The target is a molecular chaperone from Legionella: MGNKQVITGLLVDENHTVSFIEVCEKYDISEELLQGMLEQGLFSHPPKDVKNLQIDYAMVRRIQSAKRLQQDLGVNIPGVVLVLELLEELEQLRSELSILQRHMEMPE

The starting design is a 74-residue minibinder: MSEEEKKYEKQGEALLKLGRLYLNDLTEEEYQKGKEDIPLPPNLSDEEFKKAVEAAKKILKEAIKKAKEKKEKQ

Predicted starting complex, target first:
Amino acid sequence: MGNKQVITGLLVDENHTVSFIEVCEKYDISEELLQGMLEQGLFSHPPKDVKNLQIDYAMVRRIQSAKRLQQDLGVNIPGVVLVLELLEELEQLRSELSILQRHMEMPE
Amino acid sequence: MSEEEKKYEKQGEALLKLGRLYLNDLTEEEYQKGKEDIPLPPNLSDEEFKKAVEAAKKILKEAIKKAKEKKEKQ
């Protein structure tokens, strides 16, 4: 009853993690979607019991990103994880280039 | 550059903007506003999406290589 308003603001009480089910409720994510994203590579070692998985703040943010991607692109679960991974790779390269360009102040 | 290469290059640039939209910690208002400025890609298959990403990676890697060469030359 009291867990539907809380997930992103409650690092103070537990200061650590939220449950699998709390994430599903907060982000209106089906258990299948969240479980599928975790199994597809959100973590490199899938847990034995996903429903008991403790989810930290960094993971919550990544799940939010995945939910937005699913909503906007309409891809299946493996597709959402793939898109997320590829976008992260692109951002790493873009960030590297940005650092080099600042040091050199390259014009176009 | 062929029309096909220009298409994937344009899609790659759009993907970089999408990454900044989806990977950043945006409020719902910021996210909705950001979506207005970025056209969503058409219904891309997984393979078409990977090709667009590879095109973007190639462009970025070439730019990085050129930036490093210019630094070494100077």

The site is a helical surface of the target. A hydrophobic strip runs from Leu82 through Leu86, Leu87, Leu90, Leu93 and Leu97 to Met104, bordered by charged residues such as Glu89, Glu91 and Arg94. Beside it lies a more polar patch around Ser65, Arg68 and Asp72.

Nothing here was measured: all structures and effects on binding are computed. In each round, a script makes replacements in the parent, the best binder so far, and the variant is compared with it. Replacements carry forward only when the variant becomes the new parent.

Round 1. What does N24P do to a loop where the binder's Asn24 only grazes target Arg61 and Arg68?

Prediction: It is strongly disfavored by the calculation, which finds no reliable binding pose. Proline restricts the backbone and may distort the turn after helix 1.

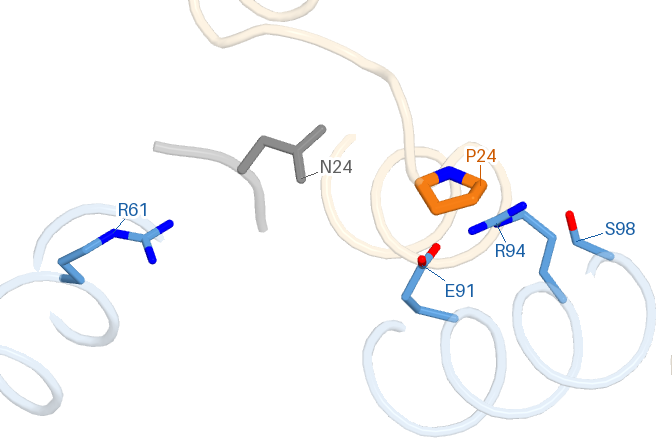
N24P overlaid on the parent's pose, with the old side chain gray, the new one orange, and target Arg61, Glu91 and Arg94 blue. These views use one predicted model apiece and draw its polar contacts as dashes; only those that persist from model to model count as bonds in the text.

Round 2. How does L23K/T27V fare? The binder's Leu23, in helix 1, rests against target Leu87, Glu88 and Glu91, while its loop residue Thr27 brushes target Arg68.

Prediction: Predicted affinity decreases sharply, and the binder cannot be placed with confidence. A charge in a packed position is a plausible cause, though neither replacement is tested alone.

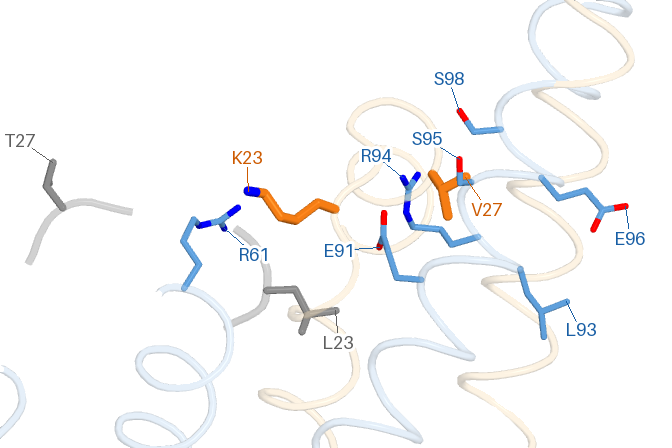
L23K/T27V overlaid on the parent's pose, with target Arg61, Glu91 and Arg94.

Round 3. What about D25A/P41F/A67F? In the binder's loops, Asp25 hydrogen-bonds to target Tyr57 and Pro41 meets target Leu73. Ala67, in helix 3, touches target Leu100.

Prediction: The trio is predicted to weaken binding. Without a dependable pose, the lost hydrogen-bonding group cannot be separated from the effect of two bulky rings.

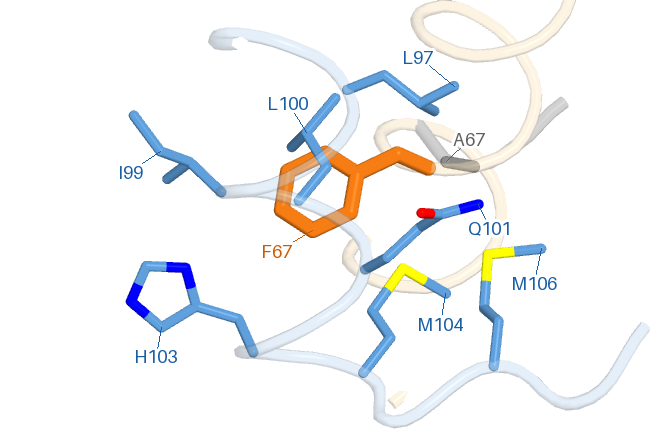
A67F overlaid on the parent's pose, near target Leu97, Leu100 and Met104.

Round 4. Does L16I matter, where the binder's helix 1 leans on target Leu90?

Prediction: It is expected to enhance affinity, and the variant becomes the parent. Ile16 lies against target Arg94. Branching closer to the backbone may fit better beside that arginine's nonpolar stem.

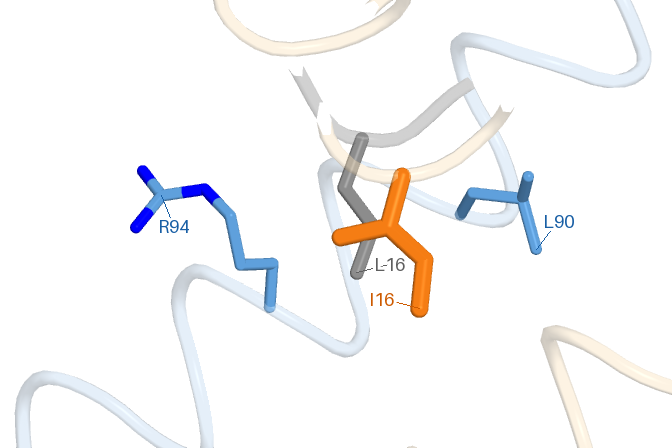
L16I with target Leu90 and Arg94.

Round 5. What follows from I64K in helix 3, where the binder's Ile64 sits among target Leu93, Glu96, Leu97 and Leu100?

Prediction: The replacement is predicted to destabilize the complex. The binder shifts, Lys64 meets target Glu89 and Leu93, and helix 1 loses contacts with target Arg94. A charged tip probably suits this leucine-rich stretch poorly.

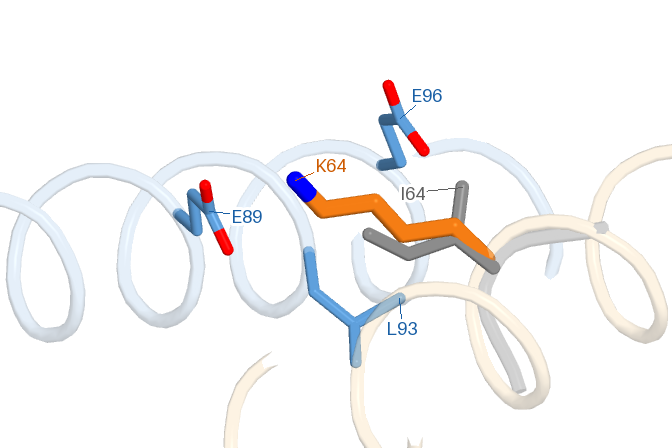
I64K with the parent overlaid on the new pose, showing target Glu89, Leu93 and Glu96.

Round 6. How does Q74N affect the design, given that the binder's terminal Gln74 has no lasting target contact?

Prediction: Predicted affinity is essentially unchanged, and the parent stays. Asn74 finds no steady partner either.

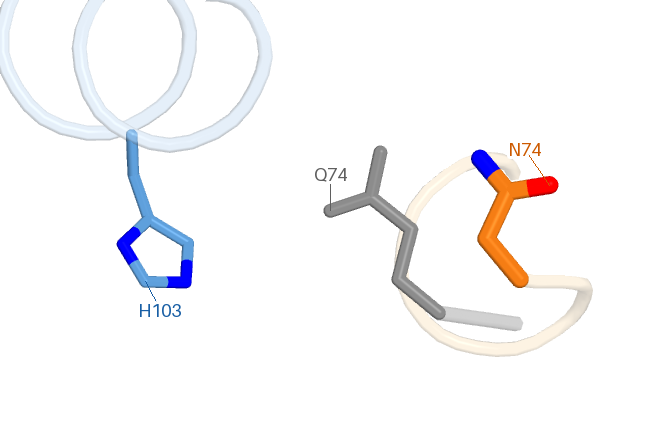
Q74N with target His103.

Round 7. What happens with L15R/G19A in helix 1? The binder's Leu15 skims target Leu87 and Leu90, and its Gly19 skims target Leu87 and Glu91.

Prediction: The pair is expected to reduce affinity greatly, and no trustworthy pose emerges. Arginine may be costly beside the target's leucines, but the alanine could also contribute.

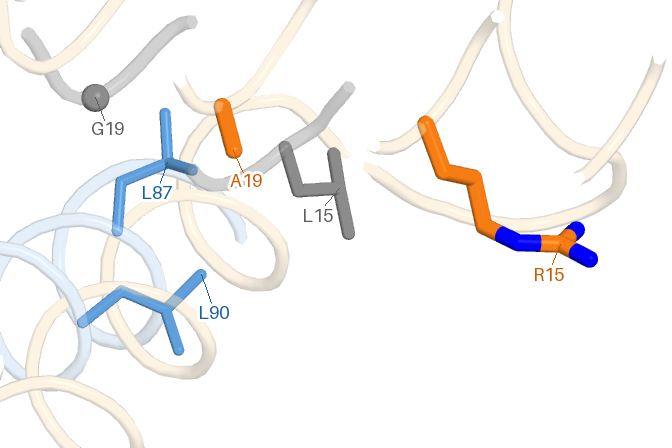
L15R/G19A overlaid on the parent's pose, with target Leu87 and Leu90.

Round 8. And Y22A/F49N? In helix 1, the binder's Tyr22 lies across target Arg68, Leu69 and Asp72, hydrogen-bonding to the last. In helix 3, Phe49 covers target Val83 and Leu86.

Prediction: This variant is disfavored by the calculation. In a shifted pose, Ala22 keeps a backbone hydrogen bond with target Ser65 but loses Arg68 and Asp72, while Asn49 only grazes target Leu73 and Gly74. Losing either ring could be responsible.

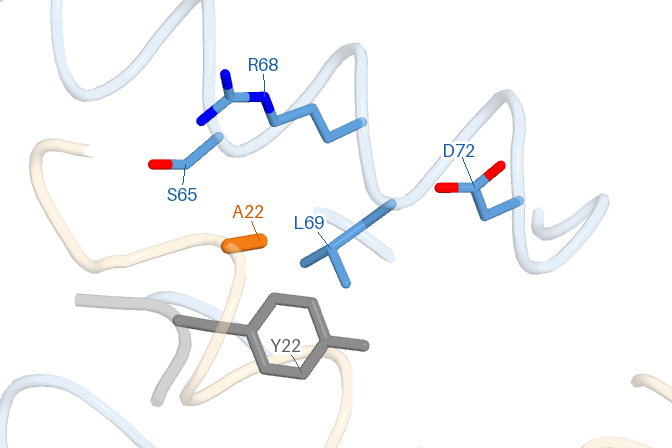
Y22A with target Ser65, Arg68, Leu69 and Asp72.

Round 9. What comes of A56G/Q74N? The binder's Ala56, in helix 3, touches target Leu90, and Gln74 remains without a partner.

Prediction: The pair is predicted to stabilize the complex and is carried forward. Gly56 hardly reaches target Leu90, but the binder's Asn24 gains a hydrogen bond to target Glu91, and Phe49 reaches target Leu87. Since Q74N alone was neutral, A56G is the likely cause, perhaps letting the helices settle closer.

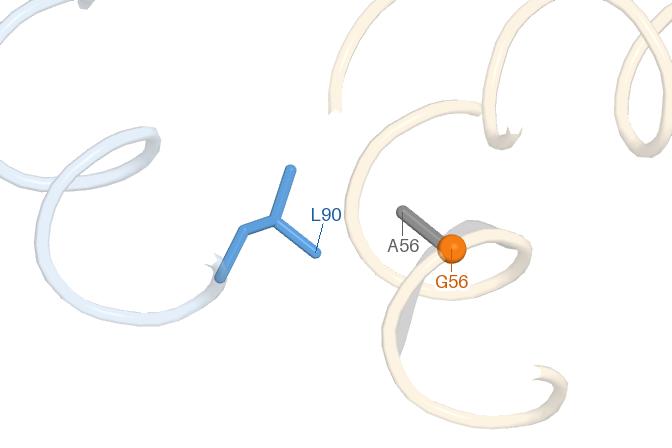
A56G with target Leu90.

Round 10. Where does G19T/V53G lead? The binder's Gly19 is just within reach of target Leu87 and Glu91, and Val53, in helix 3, presses on target Leu86 and Leu90.

Prediction: The combination is predicted to weaken binding severely, leaving no convincing pose. A second glycine near Gly56 might loosen helix 3 as well as remove packing, though threonine's share is unknown.

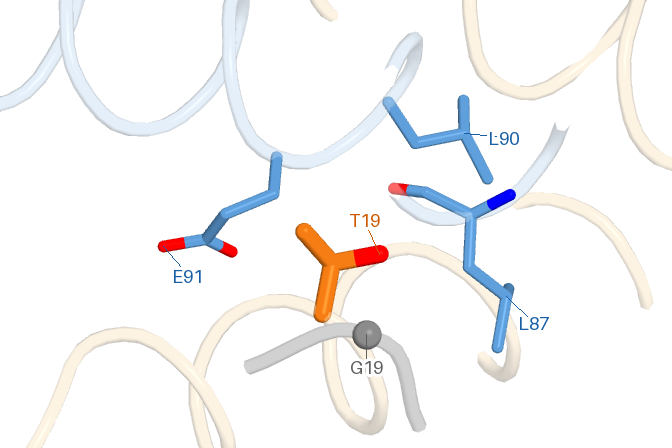
G19T overlaid on the parent's pose, with target Leu87, Leu90 and Glu91.

Round 11. How does L23F change things where the binder's Leu23 meets target Leu87, Glu88 and Glu91?

Prediction: Predicted affinity decreases. Phe23 keeps those neighbors and adds target Leu84 and a backbone hydrogen bond with Arg61. However, the binder loses Tyr22's packing against target Asp72 and Asn24's bond to target Glu91, so the ring may unsettle its surroundings.

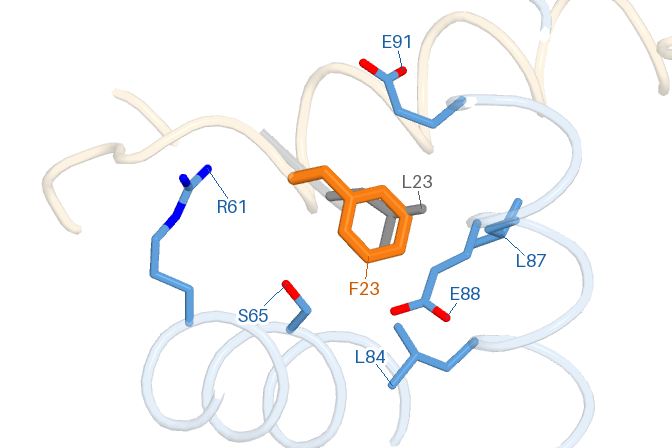
L23F with target Arg61, Leu84, Leu87, Glu88 and Glu91.

Round 12. What does F49L/V53S do in helix 3? The binder's Phe49 contacts target Val83, Leu86 and Leu87, and its Val53 contacts target Leu86 and Leu90.

Prediction: The pair is favored by the calculation and joins the parent. Leu49 makes only glancing contacts, Ser53 stays against target Leu86, and the binder's Asp25 and Leu26 lose hydrogen bonds to the target. These contacts do not explain the gain.

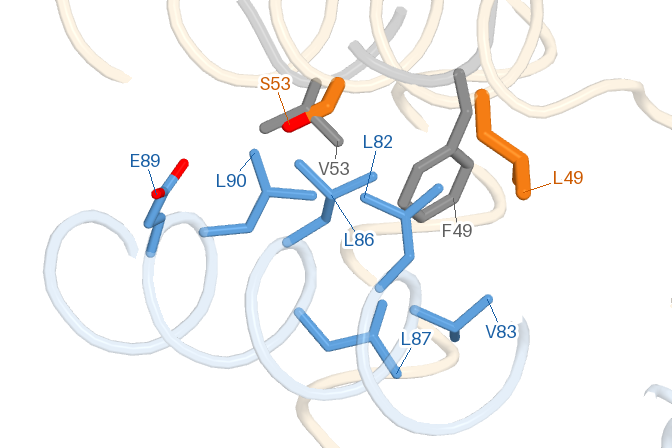
F49L/V53S with target Leu82, Val83, Leu86, Leu87 and Leu90.

Round 13. What about N24R/L60E? The binder's Asn24 hydrogen-bonds to target Glu91, and Leu60, in helix 3, nestles among target Leu90, Leu93 and Arg94.

Prediction: Together they are predicted to destabilize the complex greatly, and the pose becomes uncertain. Burying a carboxylate between leucines is a likely penalty, although the loop change may matter too.

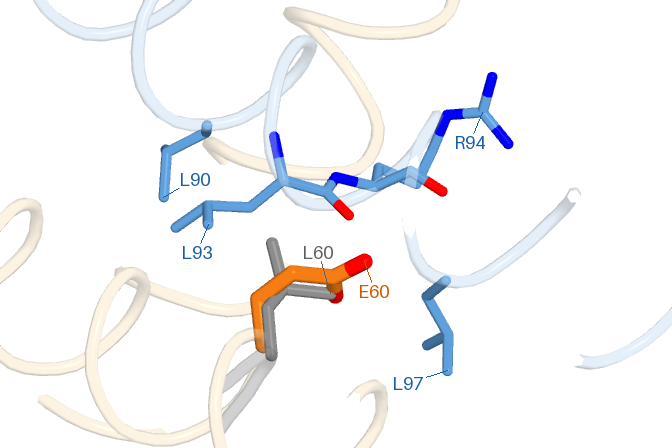
L60E overlaid on the parent's pose, with target Leu90, Leu93, Arg94 and Leu97.

Round 14. How does G19T/P42K/D46F compare? The binder's Gly19 brushes target Leu87 and Glu91, its loop residue Pro42 brushes target Leu73, and Asp46, in helix 3, rests on target Leu82.

Prediction: Predicted affinity holds about level, so the parent is retained. Thr19 contacts target Leu87 and Leu90 and hydrogen-bonds to Glu91, Phe46 meets target Gly79 and Leu82, and Lys42 has no steady partner. Losses elsewhere, including Asn24's bond to target Glu91, may offset the gains. Threonine can evidently fit at position 19 in this setting.

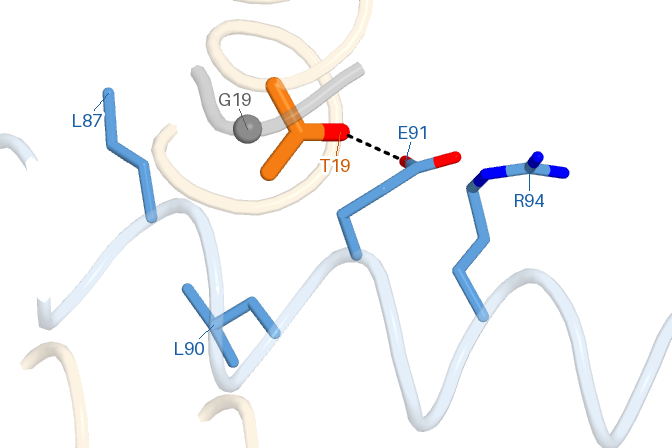
G19T with target Leu87, Leu90, Glu91 and Arg94.

Round 15. What results from L21V/P42K/I64M? The binder's Leu21, in helix 1, has no lasting target contact, Pro42 grazes target Leu73, and Ile64 touches target Leu93, Glu96, Leu97 and Leu100.

Prediction: The set is predicted to strengthen binding and gives a new parent. Met64 lies on target Leu97 and Leu100, Lys42 skims target Asp72 and Leu73, and Val21 still has no steady contact. The binder's Leu26 regains its backbone hydrogen bond with target Arg68. Methionine preserves the nonpolar character that lysine lacked at 64, but no single replacement can take the credit.

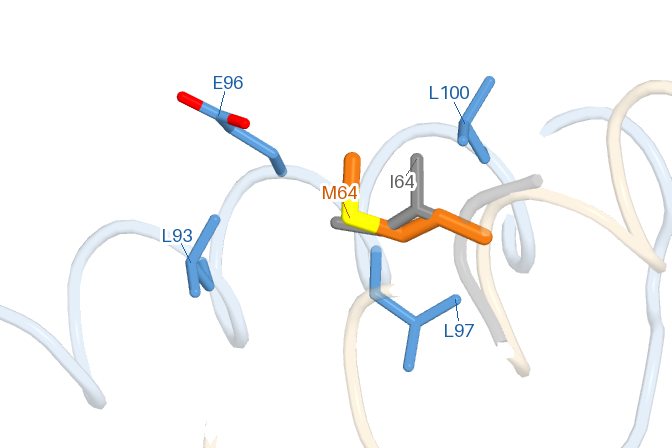
I64M with target Leu93, Glu96, Leu97 and Leu100.

Round 16. What is the effect of I16L/Y31R? The binder's Ile16 contacts target Leu90 and Arg94. Its Tyr31, in helix 2, lies against target Arg68 and hydrogen-bonds to Asp72.

Prediction: The pair is expected to reduce affinity. Arg31 puts a positive charge beside target Arg68, and both the bond to Asp72 and the salt bridge from the binder's Glu28 to Arg68 disappear. Leu16 trades packing against target Arg94 for a backbone hydrogen bond. Repulsion and the reversal of round 4 may both contribute.

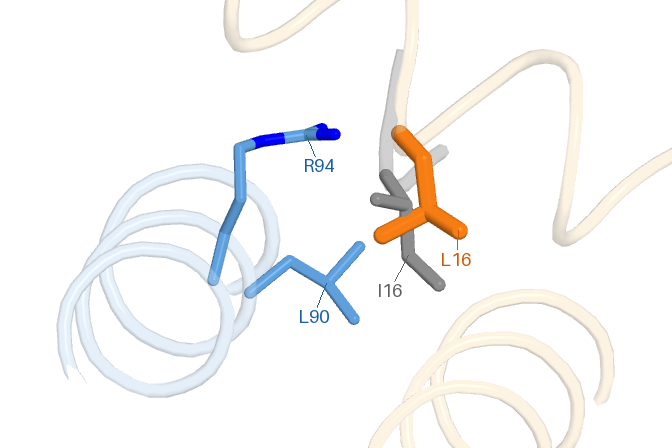
I16L with target Leu90 and Arg94.

Round 17. What does S53G do alone, where the binder's Ser53 touches target Leu86?

Prediction: It is predicted to weaken binding. Gly53 scarcely reaches target Leu86 and Leu90, and the binder's Ile16 loses target Arg94. This position probably needs a side chain for packing or helix stability, which would also fit round 10.

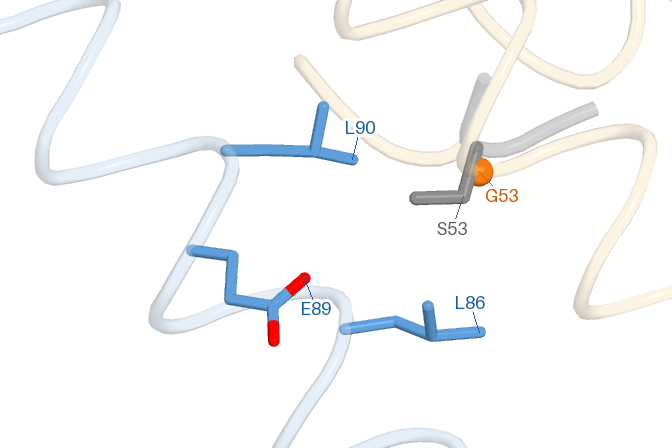
S53G with target Leu86, Glu89 and Leu90.

Round 18. And R20D/S53G? The binder's Arg20, in helix 1, lies against the like-charged target Arg94, while Ser53 rests on target Leu86.

Prediction: Predicted affinity decreases. Asp20 forms a salt bridge with target Arg94 but sits near Glu91, exchanging one like-charge pairing for another. Gly53 again makes little contact and could account for the loss by itself.

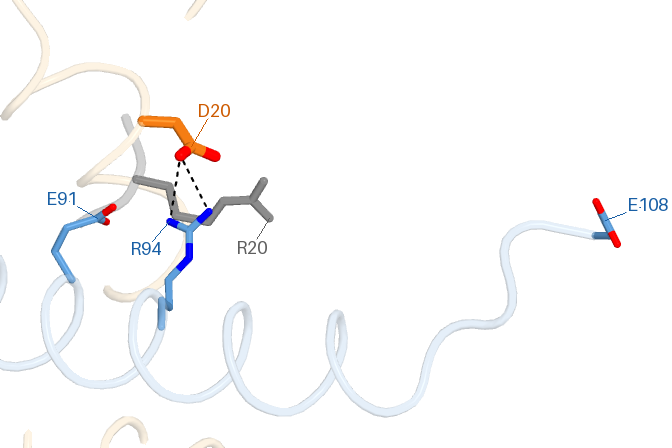
R20D with target Glu91, Arg94 and Glu108.

Round 19. How does D46L/G56A fare in helix 3? The binder's Asp46 meets target Leu82, and Gly56 only brushes target Leu90.

Prediction: The variant is disfavored by the calculation. Leu46 stays on target Leu82. Ala56 now presses on target Leu90, while the binder's Ile16 and Lys57 lose it. In line with round 9, the methyl may act as a wedge, though D46L is not ruled out.

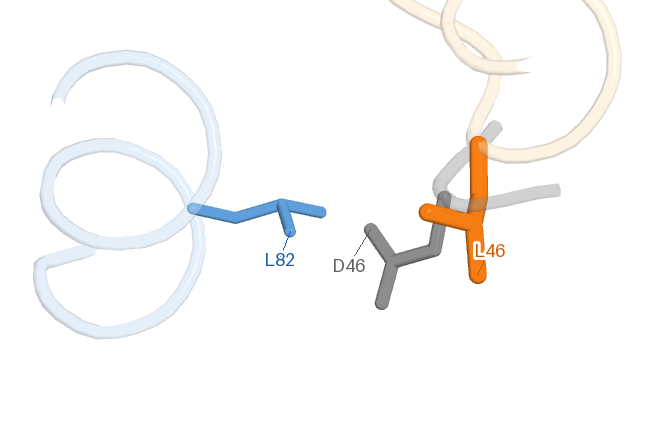
D46L with target Leu82.

The best design comes from round 15, carries L16I/L21V/P42K/F49L/V53S/A56G/I64M/Q74N, and is strongly favored by the calculation over the start: MSEEEKKYEKQGEALIKLGRVYLNDLTEEEYQKGKEDIPLPKNLSDEELKKASEAGKKILKEAMKKAKEKKEKN

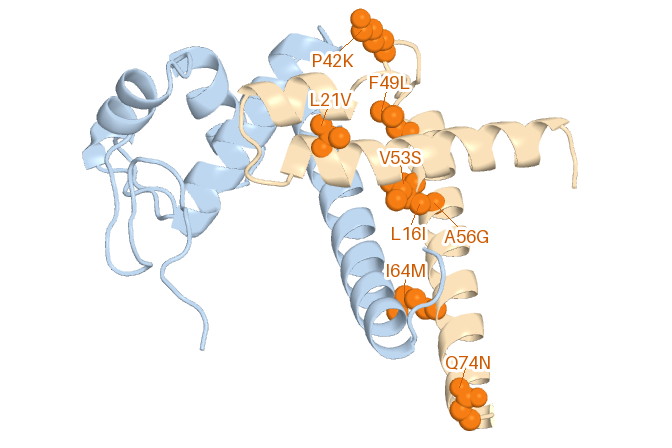
The final complex, with the target pale blue, the binder pale orange, and side chains that differ from the start as orange spheres.

So what does this target want? Along its leucine strip, the predictions favor aliphatic binder side chains: isoleucine at 16, leucine at 23 and 60, and methionine or isoleucine at 64. Opposite target Leu86 and Leu90 they favor small residues, with glycine at 56 but a side chain at 53, where serine is favored together with Leu49.

At the polar patch, the favored design keeps Tyr22 and Tyr31, which lie against target Arg68 and hydrogen-bond to Asp72. Salt bridges line the edges, from the binder's Glu28, Lys35 and Lys57 to target Arg68, Asp72 and Glu89, respectively.

In the binder, the predictions argue most directly against proline at 24, phenylalanine at 23, glycine at 53 and lysine at 64. Charges at 15, 23, 31 and 60 and the loss of Tyr22 also look unfavorable, though each was tried only alongside another replacement. Extra contacts at one position are a poor guide here, since a larger side chain can cost its neighbors theirs.